Biochemist: This site on the Streptomyces peptidase C39-like domain-containing protein mixes exposed strand backbone, aromatic side chains and charged groups. A binder has to cover the greasy parts while replacing the water it strips from the polar ones. Our starting point is a 73-residue minibinder.

The target is: MPRTARQYWAGLQGRTALNFNWGIIDHDSTVIVTVSEFSVDPNDLKHSPRFTGAAPVRVSNISPHSPPYDPNHGVTFVVTVEWGAPLHIVTDITVLDDKPVYRLWDGGRLAFTMQAQTQTNWCWAAVSTSIARFYNAGSTWTQCAVANSQTGRTDCCGGGASGAGCNSQQPLDNPLRIVGHFDRMVSNRVDFATVESEIKAGRPLCVRIGWSTGGGHFLTAMGVDAPLSGSDAIVAVDDPIYGRSDQVYNTLATSYQGSGTWTHSYYTRA

The starting binder is: MRTDKEAEQIAKELEEFLRANGFSANVEFDKDDNSLFISVRNKKGQQIASLVDADDPVEDLFAIAKDMMEYLR

Here is the predicted structure of the unmutated complex.
Amino acid sequence: MPRTARQYWAGLQGRTALNFNWGIIDHDSTVIVTVSEFSVDPNDLKHSPRFTGAAPVRVSNISPHSPPYDPNHGVTFVVTVEWGAPLHIVTDITVLDDKPVYRLWDGGRLAFTMQAQTQTNWCWAAVSTSIARFYNAGSTWTQCAVANSQTGRTDCCGGGASGAGCNSQQPLDNPLRIVGHFDRMVSNRVDFATVESEIKAGRPLCVRIGWSTGGGHFLTAMGVDAPLSGSDAIVAVDDPIYGRSDQVYNTLATSYQGSGTWTHSYYTRA
Amino acid sequence: MRTDKEAEQIAKELEEFLRANGFSANVEFDKDDNSLFISVRNKKGQQIASLVDADDPVEDLFAIAKDMMEYLR
């Protein structure tokens, strides 16, 4: 059952950092803080009426805290009152019973880490190098070394790196072969059940996105979430440009970053 | 879970604690919503109030009272 405490702050103006210590709060609690102006009822302060008013009033920076990071269980937040005189402000501080329940399926994320791409067109180098380190923590592959091997050059780890010979768009199948972890490619998306099967087997699945403006991009699916009944299927992805995100499967497939379509799938193997 | 009588005693103890520290205070238990309403005023007339669950641990209720005094310092 959610629990609420109410604080009546007389005469706030400008930005004020406020704190409320409460033993049921810890640093990973879900805390909601609402704010309103109120008119003091001198005969019944507890039931003083709230009103919208003309002053902009907001709450921000809601920061639950507890040991070991802070000695007190509580929440700190900022109230901003944009008015030429102090106003009476009431806050409701609500703690939800449960911490957020966002459960990946057991084994639901692989211990996969995506390198950020070090050249503008090196998503294929970043993905393949990251796959190499996933299957072999001792891998010595670098993005520039993959680029040398893919392009047939010797200068991608030096002065040629930013040049069009090294820094070029490339397919992902051969970079994955270069690092020794390519299984097969499909010129289509795969369904969620296939993504789940690959992740459950300990295999990241690489994805090509085709942009509506032309060109493509590579990323890696490395987790799945079988959420509560009636929810969309979630695919955890890591992207050498955009970083980690949890994607609704249909959004990943048809509208990645607003405009991208899943065009190809690259199976990996140990 | 506290009885109404236990909650009223805690309200009295909180009120006495706040007054012993130099503040004007009223602490009221309301059995209809099982709440404690803590109203504190300093000698300058500045005021803060808290509406909290009467079933909160006693140490948390006293920590709230201490924070209200600190705010009014």
């Amino acid at each position: 059952m959610p629990r609420t405490a109410r604080q009546y702050w007389a005469g706030l103006q400008g930005r004020t950092a406020l704190n409320f210590n409460w033993g049921i709060i810890d640093h990973d609690s879900t805390v909601i803080v609402t704010v309103s102006e109120f008119s003091v009822d001198p005969n019944d302060l507890k039931h003083s009426p709230r009103f919208t008013g003309a002053a902009p009033v907001r709450v921000s920076n809601i920061s639950p805290h507890s040991p070991p990071y802070d000695p007190n269980h509580g929440v700190t937040f900022v109230v901003t009152v944009e008015w030429g005189a102090p106003l009476h402000i009431v806050t409701d501080i609500t703690v939800l019973d449960d911490k957020p329940v966002y459960r990946l399926w057991d084994g639901g994320r692989l211990a996969f880490t995506m390198q950020a791409q070090t050249q503008t067109n090196w998503c294929w180098a970043a993905v393949s190098t990251s796959i190499a380190r996933f299957y072999n923590a001792g891998s010595t592959w670098t993005q520039c070394a993959v680029a040398n091997s893919q392009t047939g050059r010797t200068d991608c780890c030096g002065g040629g790196a930013s040049g069009a010979g090294c820094n070029s768009q490339q397919p992902l199948d051969n970079p994955l072969r270069i690092v020794g972890h390519f299984d097969r490619m499909v010129s289509n998306r795969v369904d969620f059940a296939t993504v789940e099967s690959e992740i459950k087997a300990g295999r990241p699945l690489c994805v090509r996105i085709g942009w509506s403006t032309g060109g493509g991009h590579f990323l890696t699916a490395m987790g799945v979430d079988a959420p509560l009944s009636g929810s969309d299927a979630i695919v955890a992805v890591d992207d050498p440009i955009y970083g980690r995100s949890d994607q609704v499967y249909n959004t990943l497939a048809t509208s990645y970053q607003g405009s991208g379509t899943w065009t190809h799938s690259y199976y990996t193997r140990a | 879970m506290r009885t109404d009588k236990e909650a009223e005693q805690i309200a009295k103890e909180l009120e006495e604690f706040l007054r012993a520290n130099g503040f004007s205070a009223n602490v009221e238990f309301d059995k209809d919503d099982n709440s404690l309403f803590i109203s504190v005023r300093n000698k300058k007339g500045q005021q803060i109030a808290s509406l909290v669950d009467a079933d909160d641990p006693v140490e948390d209720l006293f920590a709230i009272a201490k924070d209200m005094m600190e705010y009014l310092r």

Structural biologist: All the structures and binding effects here are computed, not measured. The binder's third strand pairs with the target's backbone at Arg6 and Tyr8, and its second helix lies against target Trp9, Leu18, Phe20 and Asn21. Binder Asp30, Asp33 and Ser35 gather around target Lys46.

Biochemist: What does the binder substitution Tyr71→Trp do?

Structural biologist: It is predicted to destabilize the complex. On the second helix, tyrosine rests against target Trp9 and Leu18. Tryptophan keeps both and reaches Leu12 too, so the contacts alone don't explain the loss. The starting design remains the running best.

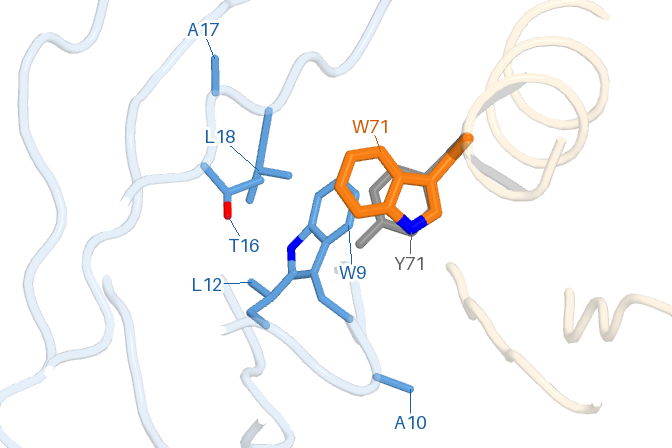
Tyr71→Trp, with the old side chain in gray, the new in orange and target residues, including Trp9, Leu12 and Leu18, in blue. These views use one predicted model apiece and draw its polar contacts as dashes; only those that persist from model to model count as bonds in the text.

Biochemist: And Asp56→Met together with Asp67→Asn?

Structural biologist: The pair is expected to enhance affinity and becomes the running best. Loop residue 56 gives up a salt bridge to target Arg3 and a hydrogen bond to Trp22, and instead lays methionine against that tryptophan. Binder Asp60 also gains contact with Trp22. On the second helix, residue 67 shifts its hydrogen bonds from target Asn21 to the side chain and backbone of Asn19. Methionine suits an aromatic face, and an amide can both donate and accept hydrogen bonds, but neither substitution can be credited alone.

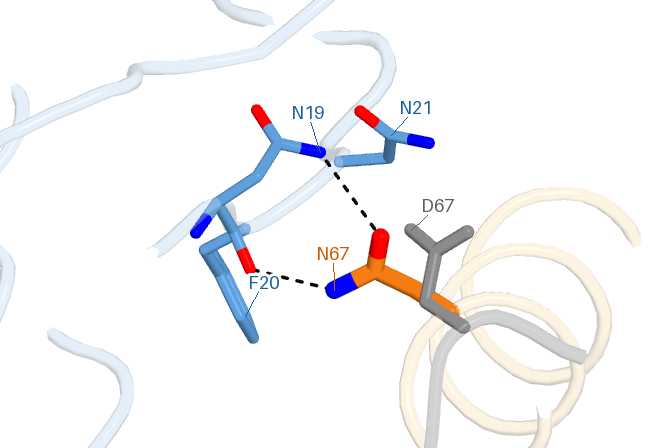
Asp67→Asn beside target Asn19, Phe20 and Asn21.

Biochemist: How does Tyr71→Lys fare?

Structural biologist: It is predicted to destabilize the complex greatly, and is dropped. No reliable bound arrangement emerges, so I can't describe new contacts. Presumably a flexible, charged side chain is a poor replacement for a ring against target Trp9 and Leu18.

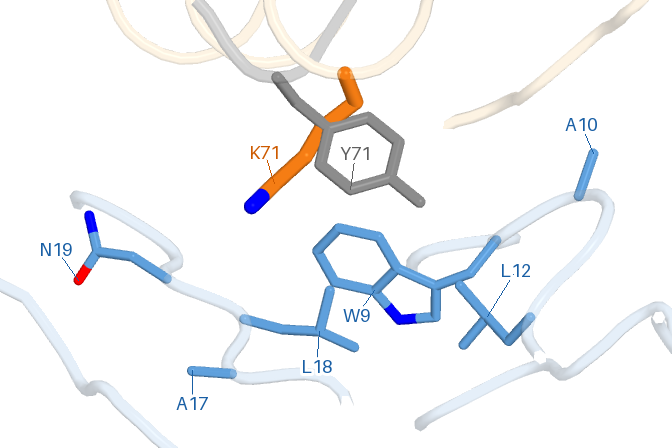
Tyr71→Lys near target Trp9, Leu12 and Leu18.

Biochemist: What about Val52→Phe with Tyr71→Met?

Structural biologist: A large reduction in affinity is expected, and neither is kept. Val52, on the third strand, only grazes target Ala5, and the variant can't be placed with confidence. Phenylalanine might crowd the strand pairing, or methionine might miss the ring's contacts with target Trp9 and Leu18. This round can't separate the two.

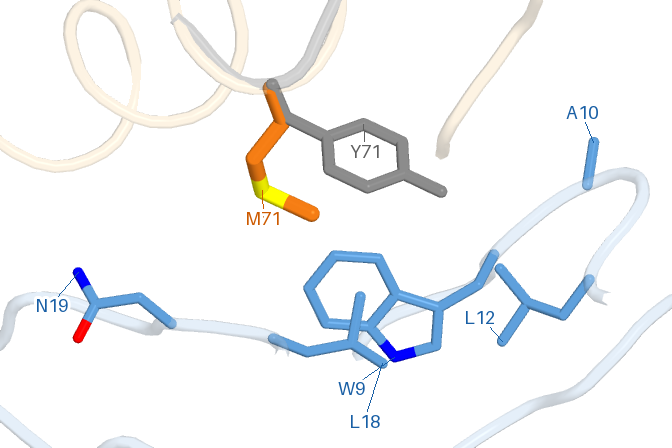
Tyr71→Met, laid onto the earlier design's pose, near target Trp9 and Leu18.

Biochemist: What happens with Ala49→Trp?

Structural biologist: Predicted affinity is essentially unchanged, so alanine stays. This third-strand residue touches target Tyr8 and pairs with its backbone. Tryptophan preserves that, adds a backbone hydrogen bond to Gln7, and reaches Ala10, Phe38, Val40 and Leu45. Meanwhile, binder Asn67 slips from target Asn19 to Asn21. That shift might offset the extra packing, though the contacts don't settle it.

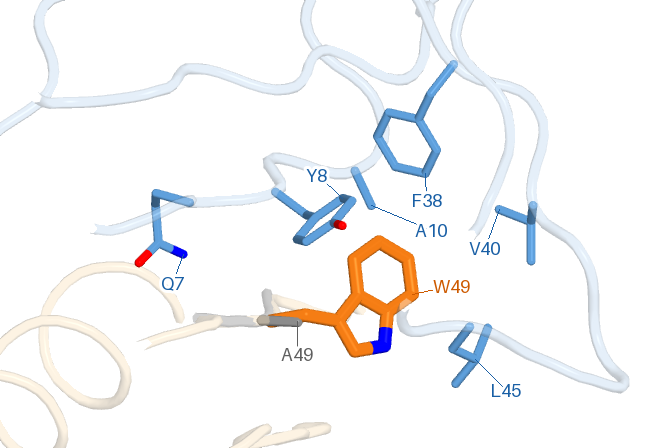
Ala49→Trp among target Tyr8, Ala10, Phe38, Val40 and Leu45.

Biochemist: And its neighbor, Ser50→Asp?

Structural biologist: That is predicted to destabilize the complex severely, so serine is retained. Its hydroxyl hydrogen-bonds to target Gln7, whereas the aspartate variant has no trustworthy binding mode. A larger, charged group may be costly to bury beside the paired strands.

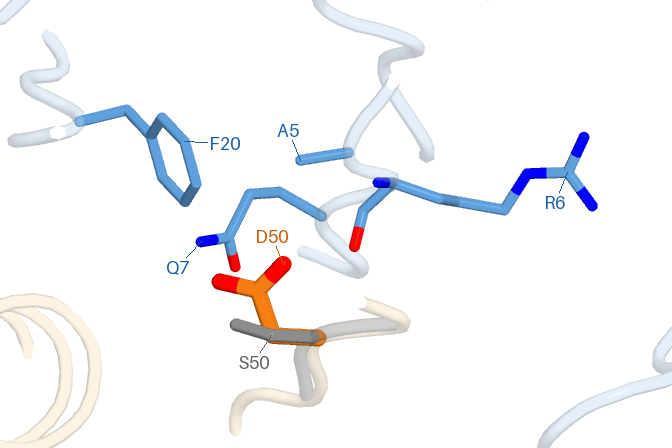
Ser50→Asp, laid onto the earlier design's pose, near target Arg6, Gln7 and Phe20.

Biochemist: What comes of Asp60→Glu?

Structural biologist: It is expected to reduce affinity and isn't carried forward. From the second helix, aspartate leans on target Trp22 and hydrogen-bonds to the backbone of Gly23. Glutamate trades those for a salt bridge to Arg3 and a hydrogen bond to Trp22, while binder Asn67 picks up contact with target Asn21. An exposed salt bridge competes with water, and may be worth less than the shorter side chain's fit.

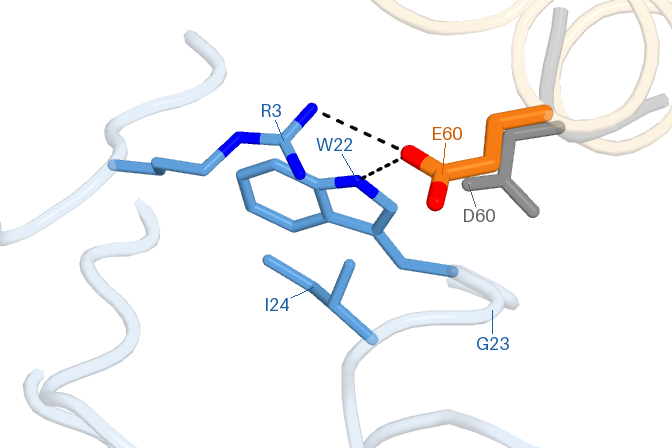
Asp60→Glu near target Arg3, Trp22 and Gly23.

Biochemist: How about Tyr71→Thr?

Structural biologist: The complex is predicted to be destabilized, so tyrosine stays. Threonine loses target Leu18 and scarcely reaches Trp9, and binder Asp60 no longer rests on target Trp22. Threonine is probably too short to cover the surface that the ring does.

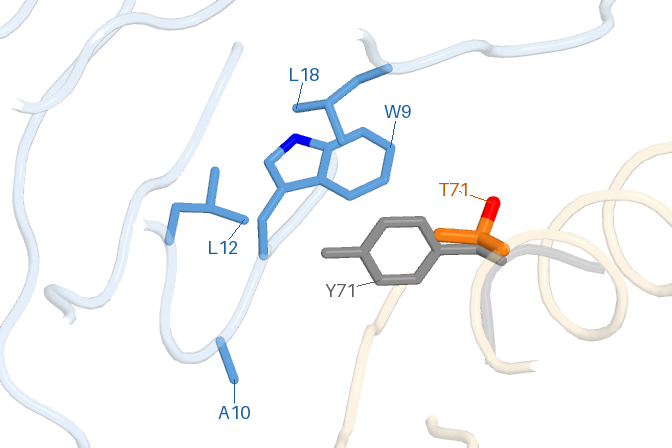
Tyr71→Thr near target Trp9 and Leu18.

Biochemist: What do Asp33→Trp and Leu51→Met do together?

Structural biologist: They are expected to reduce affinity sharply, and both are discarded. Asp33, in a loop, forms a salt bridge with target Lys46. Leu51, on the third strand, pairs with the backbone of target Arg6 and lies against Arg6 and Lys46. The variant's position is too uncertain to read contacts from. Losing the charge or the branched leucine shape could each be responsible.

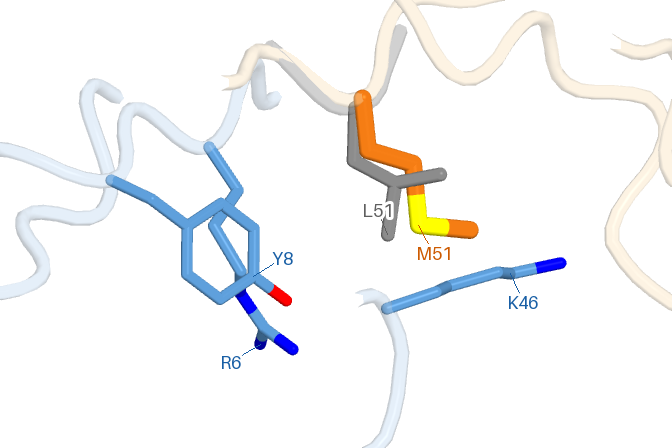
Leu51→Met, laid onto the earlier design's pose, near target Arg6, Tyr8 and Lys46.

Biochemist: And Gln47→Trp?

Structural biologist: This substitution is predicted to stabilize the complex, giving a new running best. On the third strand, glutamine merely brushes target Ala10 and Leu45. Tryptophan settles against both, plus Phe38 and Val40, and burying that nonpolar patch probably explains the gain. Tryptophan at binder position 49 reached the same patch without benefit, which suggests that where the ring is anchored matters.

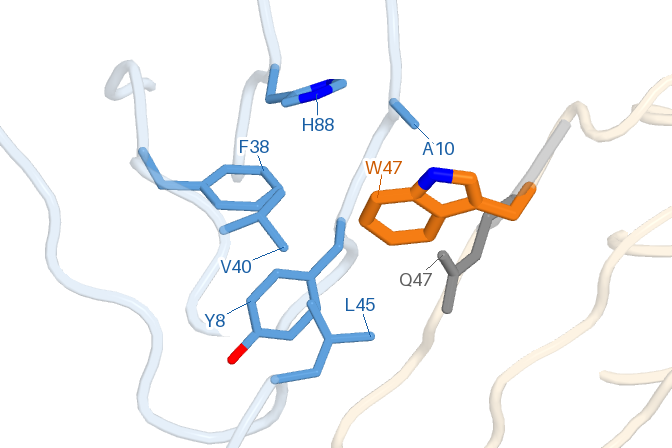
Gln47→Trp against target Ala10, Phe38, Val40 and Leu45.

Biochemist: What follows from Asp30→Glu with Trp47→Gln?

Structural biologist: Affinity is expected to be greatly reduced, so Asp30 and Trp47 remain. Restoring glutamine abandons most of the target's nonpolar patch. On the first strand, glutamate hardly meets target Lys46, where aspartate made a salt bridge. The loss looks larger than the previous round's gain, hinting that both contribute, but the glutamate is never tried alone.

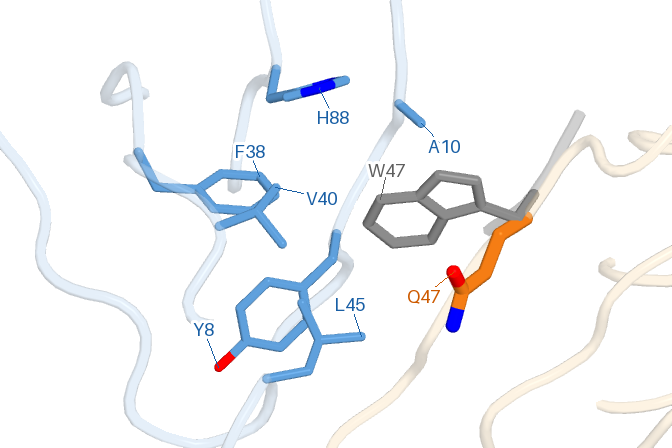
Trp47→Gln near target Ala10, Phe38, Val40 and Leu45.

Biochemist: How does Ile48→Thr do?

Structural biologist: It is expected to enhance affinity and joins the running best. Isoleucine, on the third strand, makes packing contacts with target Gln7 and Trp9. Threonine instead hydrogen-bonds to Gln7 and to the backbone of Tyr8. It keeps the branched shape that strands favor, and its hydroxyl probably satisfies polar groups that isoleucine cannot.

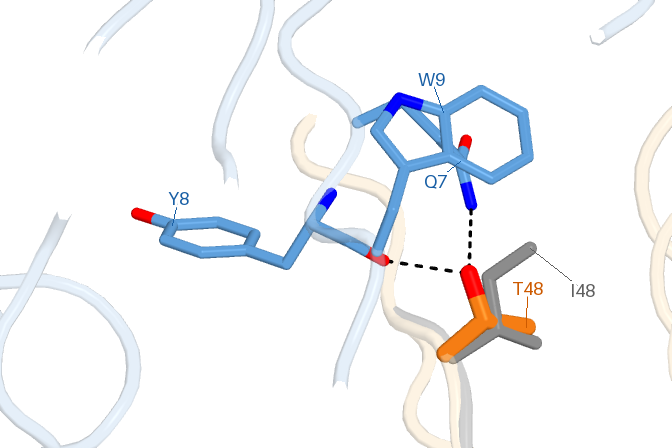
Ile48→Thr beside target Gln7, Tyr8 and Trp9.

Biochemist: What does Tyr71→Trp do on this background?

Structural biologist: As in the first round, it is predicted to destabilize the complex, and tyrosine is kept. Tryptophan again adds target Leu12 to the contacts with Trp9 and Leu18. With smaller and flexible replacements also faring worse, I infer that tyrosine's particular size and shape suit this spot.

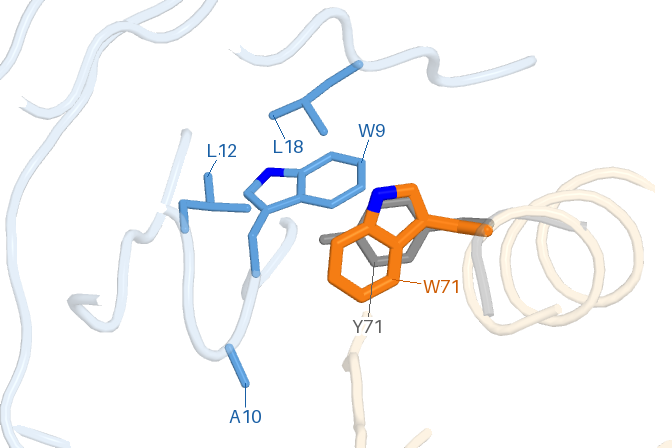
Tyr71→Trp near target Trp9, Leu12 and Leu18.

Biochemist: And Phe62→Tyr?

Structural biologist: It leaves predicted affinity about the same and isn't adopted. Neither ring makes lasting contact with the target from this second-helix position, so the added hydroxyl apparently has nothing to contribute.

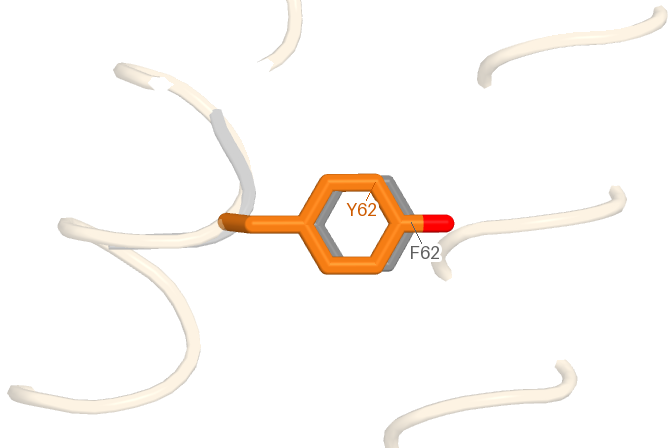
Phe62→Tyr, with no target residue close enough to be drawn.

Biochemist: Which design is best overall?

Structural biologist: The one carrying Asp56→Met, Asp67→Asn, Gln47→Trp and Ile48→Thr. Its interface is modelled with confidence, and it is predicted to stabilize the complex greatly relative to the start.

Its sequence is: MRTDKEAEQIAKELEEFLRANGFSANVEFDKDDNSLFISVRNKKGQWTASLVDADMPVEDLFAIAKNMMEYLR

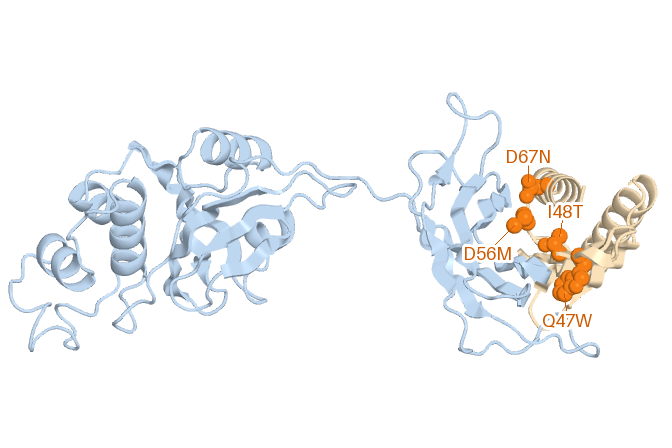
The final complex, with the target in pale blue, the binder in pale orange and the side chains that differ from the start as orange spheres.

Biochemist: So what does this target want from a binder?

Structural biologist: The predictions favor a strand that pairs with target Arg6 and Tyr8 through binder Leu51 and Ala49. Along it, they favor a large aromatic at 47 for the target's patch around Phe38, and small hydroxyl side chains at 48 and 50 for target Gln7. Binder Asp30, Asp33 and Ser35 hold target Lys46, with binder Phe37 packed alongside.

On the helix side, they favor binder Tyr71 against target Trp9 and Leu18, Ile64 against target Phe20, and the short Asp60 at the backbone of target Gly23. Binder Met56 and Asn67, meeting target Trp22 and Asn19, are supported as a pair.

They argue against aspartate at binder position 50, a longer acid at 60, replacing Tyr71 and, less certainly, disturbing the aspartates around target Lys46. Extra contacts alone don't ensure better predicted binding, as tryptophan at 49 and 71 shows.